User: How does a binder grip a site that combines a strand's polar backbone, greasy side chains and scattered charges? The target is an Actinomycetes DNA-binding response regulator, possibly one domain of it, and the binder is a 72-residue minibinder.

Target: MEREPDIKVVASTGVGAGSELIRTVLEYSPDVAVIDVDMHERESLLAATTIQEHLPECRTLLTARFARLATVRQSLASGLGGLVLKNSHPTQLGNAIRSVHEGRRVFDTELTLAAWGNTGCPLTEREMEILQLAAAGDDVKEIAVKLSLSPGTVRNYLATTVGKMNARNRLDAVRIASSSGWI

Starting binder: MREIYVIMIEPIPPDLSDAEVEAYIRERYGLSDLRLREKRPDELLFEAREAPVRVRRYEDGELILIVFRKFR

Predicted starting complex, target first:
């Protein structure tokens, strides 16, 4: 066996009134709660913050398929322990659990800096305009004409935007901004 | 401090029968001693050697797995 798990299954509970998940977590008082946010992001984030409010010794760690800036921003604002991607190396979940238990926060550094920007959108007004036009299908020359900029200036804005969002390319930047509701 | 108590909260595939839920949990968490202890209208309670495992069915038909684990 390549790796022996350190995790044992612990007793479950009956269902309580109100939020049954919160009741279960409070009753067992775990050291770490690992919460999948993919299907019920808002409810899962609310559950995570509620757990920390009622059980401050319990650290929360989110799992998701994608590292969305909105999720990271909300998690940082709420003081949550971190976020781990589901498709990461299998040992990364265990490492994250140990780290948050020790009081460290587990987020990508560049995403953390981007999430701490202005009012949760890391883009300037001009960067957002350029990205919105790119999302509508405009190429660099079309964007330049519409905004009265040079094509070189537009390319610099796009490169800055892609880097600032930690995106792989322009299409990825558009996808991230759209899913975050910025455009 | 050698053990970290962890609660795992995750959705599982919908439309699984009770036996398929049991098999899913057994394979995913390596629990060879898992048995269905009790079936309720909104909940399946499983028993394993170390601890029971709970699966909760929500109103929209989604199944949520709640597993308690110890971690080092």
């Amino acid at each position: 066996m390549e790796r022996e798990p350190d995790i044992k299954v612990v007793a479950s509970t009956g269902v309580g009134a109100g939020s049954e998940l919160i009741r279960t977590v409070l009753e067992y008082s775990p050291d770490v709660a690992v919460i999948d946010v993919d299907m019920h992001e808002r409810e899962s984030l609310l559950a995570a913050t509620t757990i920390q409010e009622h059980l401050p010794e319990c650290r929360t760690l989110l799992t998701a398929r994608f590292a969305r800036l909105a999720t990271v921003r909300q998690s940082l604002a709420s003081g949550l322990g971190g976020l781990v991607l589901k498709n990461s190396h299998p040992t990364q979940l265990g490492n994250a659990i140990r780290s948050v238990h020790e009081g460290r926060r587990v987020f990508d550094t560049e995403l953390t800096l981007a999430a701490w920007g202005n009012t949760g959108c890391p883009l300037t007004e001009r960067e957002m305009e350029i990205l919105q036009l790119a999302a509508a299908g405009d190429d660099v020359k079309e964007i330049a004409v519409k905004l009265s900029l040079s094509p070189g200036t537009v390319r610099n804005y796009l490169a800055t935007t892609v880097g600032k969002m930690n995106a792989r390319n322009r299409l990825d930047a558009v996808r991230i901004a759209s899913s975050s509701g910025w455009i | 401090m050698r053990e970290i108590y962890v609660i795992m909260i995750e959705p599982i595939p919908p439309d699984l029968s009770d036996a398929e839920v049991e098999a899913y949990i057994r394979e995913r968490y390596g629990l060879s001693d898992l048995r269905l202890r009790e079936k309720r209208p909104d909940e399946l309670l499983f028993e394993a050697r170390e601890a029971p495992v709970r699966v909760r069915r929500y109103e929209d038909g989604e199944l949520i797995l709640i597993v308690f684990r110890k971690f080092r």

Expert: It has to satisfy backbone hydrogen bonds while covering nonpolar surface. Here the binder's first strand pairs with the target from Asp31 to Asp36. All structures and outcomes discussed are computed, not measured.

User: Does binding get worse or better with P52V+F71K?

Expert: Far worse, by prediction. Binder Pro52 in strand 4 only grazes the target, but Phe71 in strand 5 rests on target Gly94 and Ile97. The candidate has no reliable pose. A charge on that nonpolar patch may be responsible, though neither substitution is isolated.

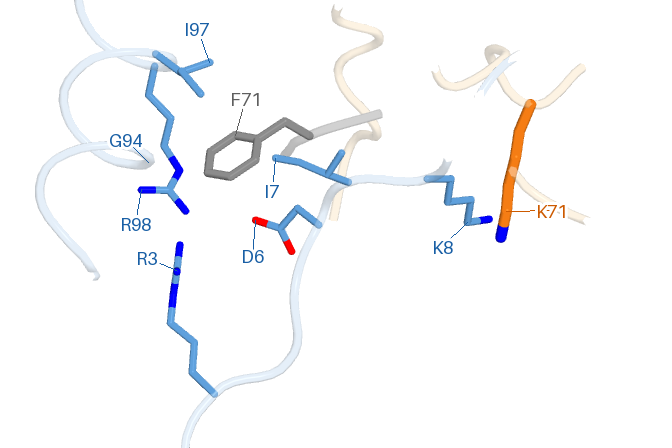
F71K overlaid on the earlier pose near target Gly94 and Ile97, with the old side chain gray, the new one orange and target residues blue. Each close-up shows one of several predicted models, with close polar atoms joined by dashes; only those that persist from model to model count as bonds in the text.

User: Does E62T tend to improve or spoil binding?

Expert: It seems to do neither in the model. Binder Glu62 in strand 5 touches target Met39 and hydrogen-bonds to His40. Threonine hardly reaches His40, so those contacts look dispensable here.

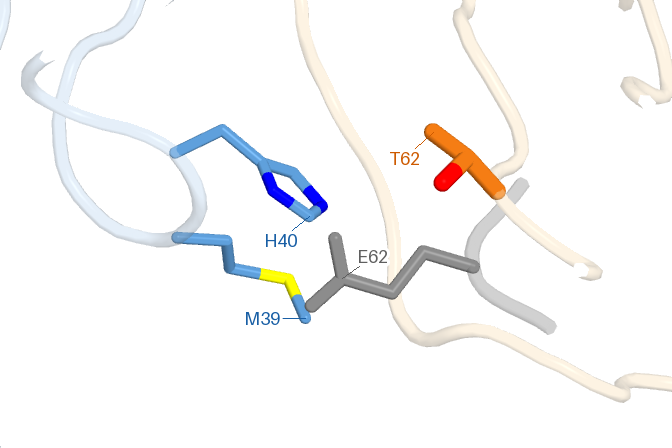
E62T beside target Met39 and His40.

User: If P52I+F71K were made, would binding suffer?

Expert: Yes, predicted binding would suffer greatly, with no dependable pose. Both candidates replacing binder Phe71 with lysine fare badly, but both also remove Pro52, so the cause remains uncertain.

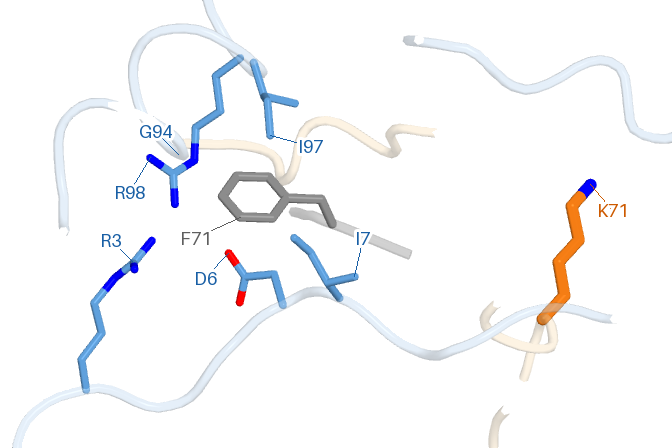
F71K overlaid on the earlier pose near target Gly94, Ile97 and Arg98.

User: Is E3V+Y5F+A51S worse or better?

Expert: Much worse, the model suggests, and it cannot place the candidate confidently. Binder Glu3 and Ala51 are marginal contacts, while Tyr5 bonds to target Asp31 and Val32 through its backbone, which phenylalanine shares. The contacts do not explain the drop.

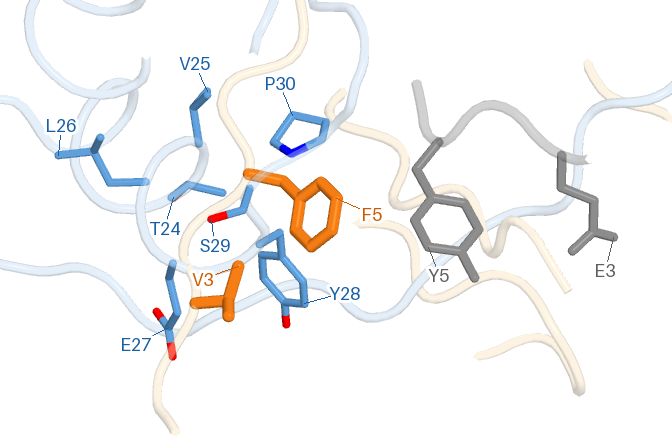
Y5F and E3V overlaid on the earlier pose near target Tyr28, Ser29 and Pro30.

User: Does E3D improve or spoil binding?

Expert: Neither, as modelled. This binder loop residue stays acidic and still only brushes target Asp31.

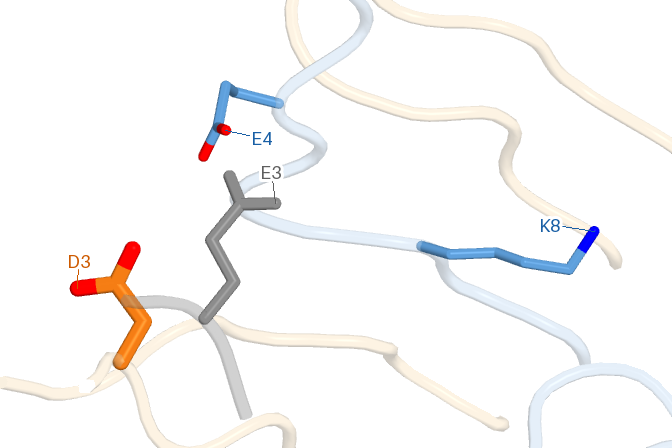
E3D near target Glu4 and Lys8.

User: Would binding suffer with E50D+A51I?

Expert: No, it is expected to hold steady. These binder positions at the start of strand 4 lose faint contacts with target Lys8 and Val9. The pose shifts and binder Glu62 loses its hydrogen bond, at no evident cost.

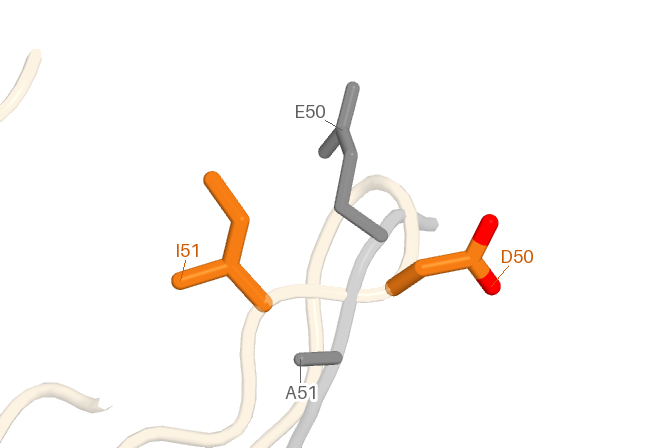
A51I and E50D, with the old binder overlaid on the new pose and no target residue near enough to draw.

User: Is binding worse or better with I66F?

Expert: Better, by prediction. In strand 5, binder Ile66 scarcely reaches target Leu21, whereas phenylalanine lies against both Leu21 and Ser12. The larger ring probably fills spare room. This candidate becomes the running best.

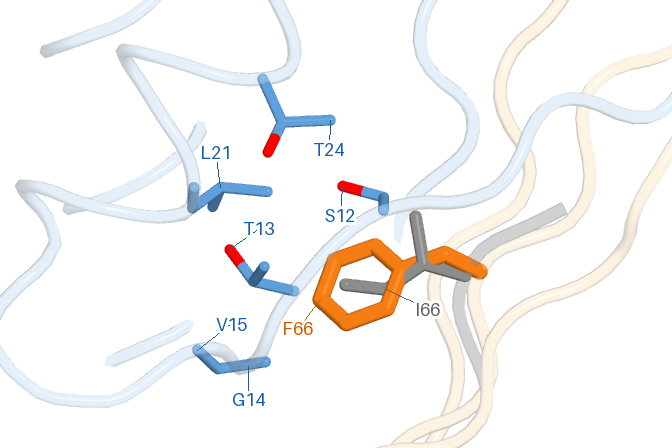
I66F among target Ser12, Leu21 and Thr24.

User: Does adding V53E tend to help or harm?

Expert: It harms predicted binding severely. Binder Val53 in strand 4 sits against target Val9, and with glutamate no convincing pose emerges. Burying a carboxylate beside a hydrocarbon is a plausible cause.

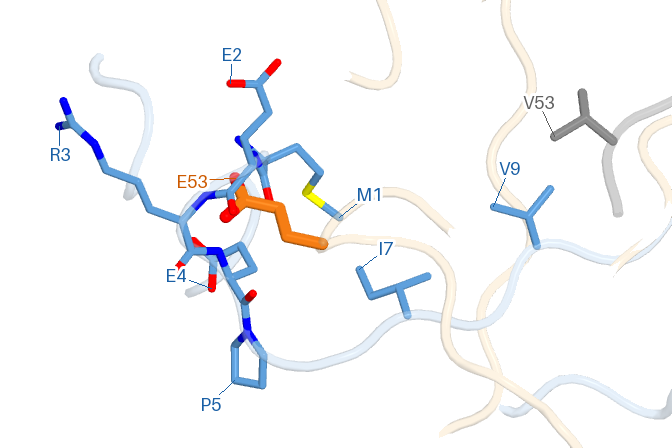
V53E overlaid on the earlier pose near target Ile7 and Val9.

User: If V6Q+F66P+K70W were made, would binding suffer?

Expert: Yes, heavily in the model, which finds no trustworthy pose. In the running best, binder Val6 meets target Val32 and Ile97, binder Phe66 covers target Leu21, and binder Lys70 pairs its backbone with target Asp6. Glutamine brings polarity to a greasy spot and proline disrupts strands, but the blame cannot be apportioned.

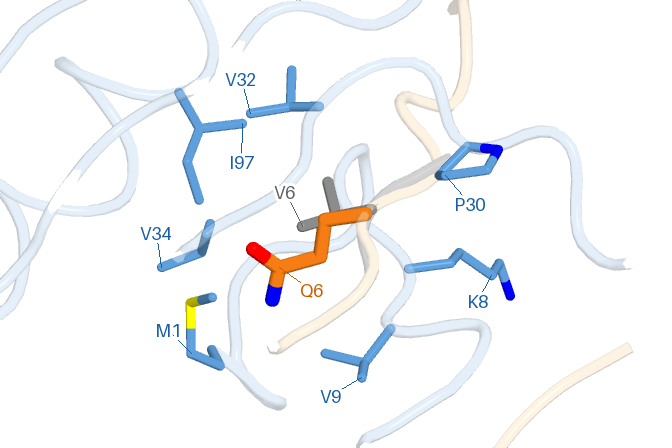
V6Q among target Val32, Val34 and Ile97.

User: Does I4N make binding worse or better?

Expert: Worse, as computed. Binder Ile4 in strand 1 nestles among target Asp31, Ile97, Arg98 and His101. Asparagine keeps only His101, probably because its amide suits this patch poorly. The pose shifts, and new contacts from binder Phe71 do not compensate.

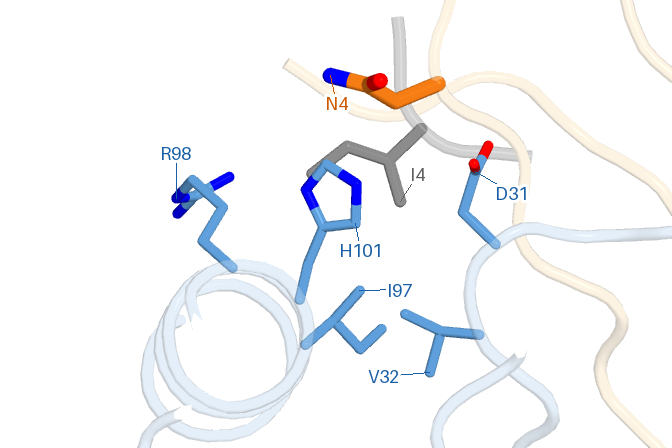
I4N beside target Asp31, Ile97, Arg98 and His101.

User: Does F68T improve or spoil it?

Expert: Neither is predicted. Binder Phe68 in strand 5 touches target Lys8 and Tyr28, and threonine retains Tyr28. The pose shifts, with gains and losses elsewhere that may cancel. The running best keeps phenylalanine.

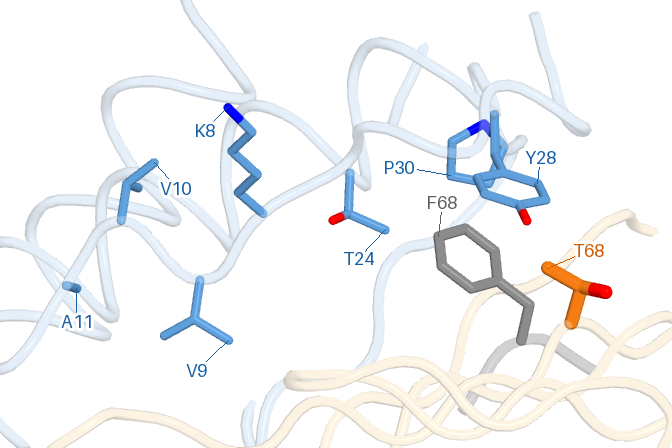
F68T near target Lys8 and Tyr28.

User: Would binding suffer with P11F?

Expert: No, predicted binding would improve greatly. Binder Pro11 in strand 1 contacts target Asp36 and Met39, while phenylalanine reaches Leu21, Met39 and His40. The pose shifts and the salt bridge from binder Arg56 to target Glu20 is lost, so burying the ring seems to outweigh it. P11F is carried forward.

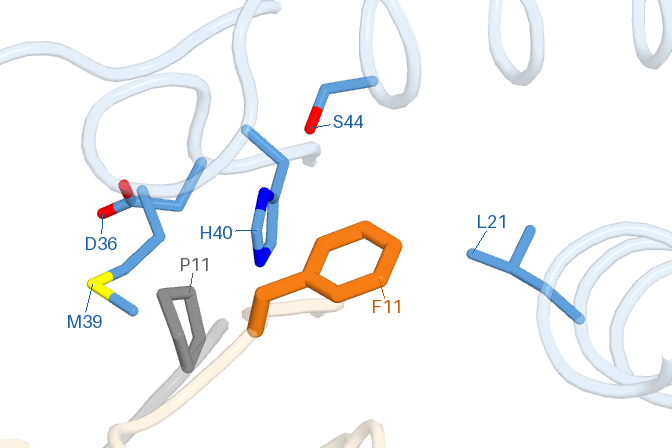
P11F among target Leu21, Met39 and His40.

User: Is R2P+M8F+F71Y worse or better?

Expert: Better, according to the model. Binder loop position 2 makes no lasting contact either way. Binder Phe8 keeps methionine's contact with target Val34 and adds Leu93, while binder Tyr71 still covers target Gly94 and Ile97. Extra nonpolar burial may help, but no substitution earns the credit alone. All three join the running best.

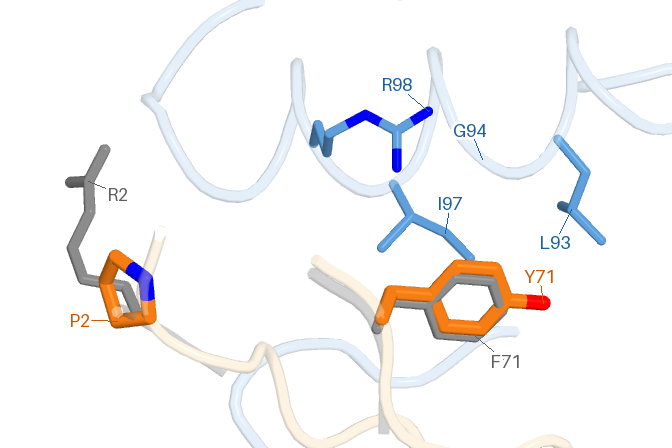
F71Y and R2P, with target Leu93, Gly94, Ile97 and Arg98.

User: Does E3P+E62T tend to improve or spoil binding?

Expert: It tends to spoil modelled binding. Binder position 3 still skims target Asp31. Binder Glu62 now touches target Ala17 and hydrogen-bonds to His40, and threonine loses both; binder Phe11 also leaves target Met39. E62T alone is neutral in the starting design, so the proline or the changed surroundings may matter.

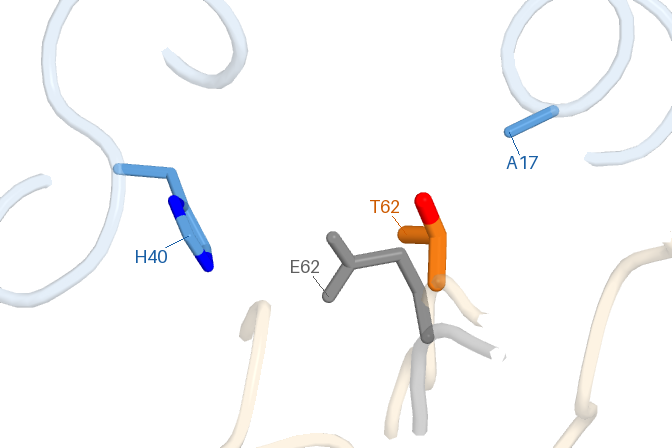
E62T near target Ala17 and His40.

User: If E59V were made, would binding suffer?

Expert: Yes, it is expected to. Binder loop residue Glu59 leans on target Val15, while valine, though greasier, makes no stable contact. The pose shifts and brings binder Glu62 near target Glu43, possibly adding repulsion.

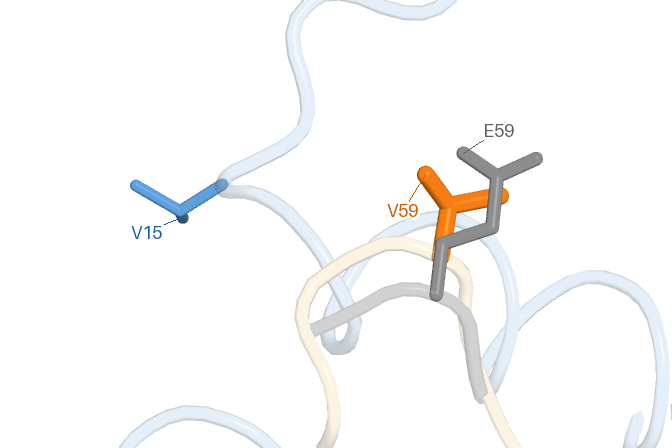
E59V beside target Val15.

User: Does binding get worse or better with P52K+D60S?

Expert: Better, by prediction. Binder Lys52 lightly touches target Tyr28, where proline has no consistent contact. Binder Ser60 gives up aspartate's loop contacts with target Gly16 and Ala17 and just grazes Gly14. The gain may be indirect, since binder Arg54 acquires a salt bridge to target Glu27. Both substitutions are kept, their separate effects unknown.

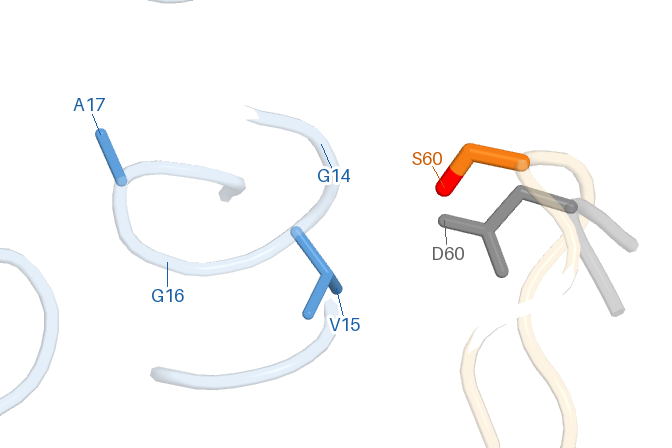
D60S near target Gly14, Gly16 and Ala17.

User: Which design is best overall?

Expert: The one carrying R2P+M8F+P11F+P52K+D60S+I66F+F71Y. It is predicted to bind far better than the start, with a confidently modelled interface.

Final binder: MPEIYVIFIEFIPPDLSDAEVEAYIRERYGLSDLRLREKRPDELLFEAREAKVRVRRYESGELILFVFRKYR

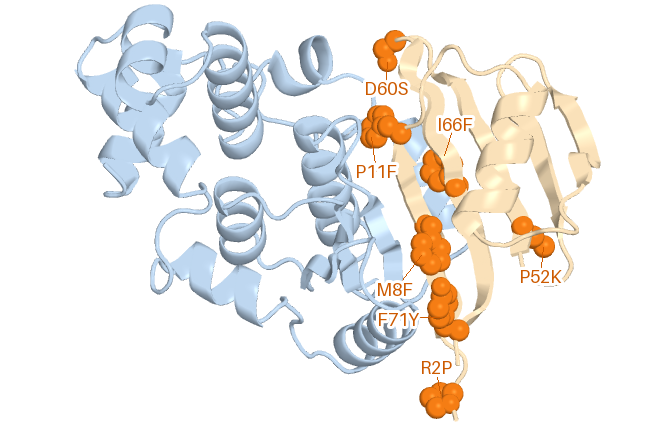
The final complex, with the target pale blue, the binder pale orange and side chains that differ from the start as orange spheres.

User: What does this target want from a binder?

Expert: The predictions favor a strand whose backbone, at binder positions 5, 7 and 9, pairs with target Asp31, Val32, Val34 and Asp36. Around it they favor nonpolar side chains, with binder Ile4 and probably Val6 facing target Ile97. Aromatic rings at binder positions 11 and 66 have the clearest support, the first against target Met39 and His40, the second against target Leu21.

Rings at binder positions 8 and 71 appear to suit target Leu93 and Ile97, though that evidence comes from combined substitutions. Binder Arg54 and Arg56 complement target Glu27 and Glu20 in the final model, and binder position 68 tolerates threonine.

The predictions disfavor asparagine at binder position 4, glutamate at 53 and valine at 59. Less certainly, they argue against glutamine at 6, proline at 66 and lysine at 71.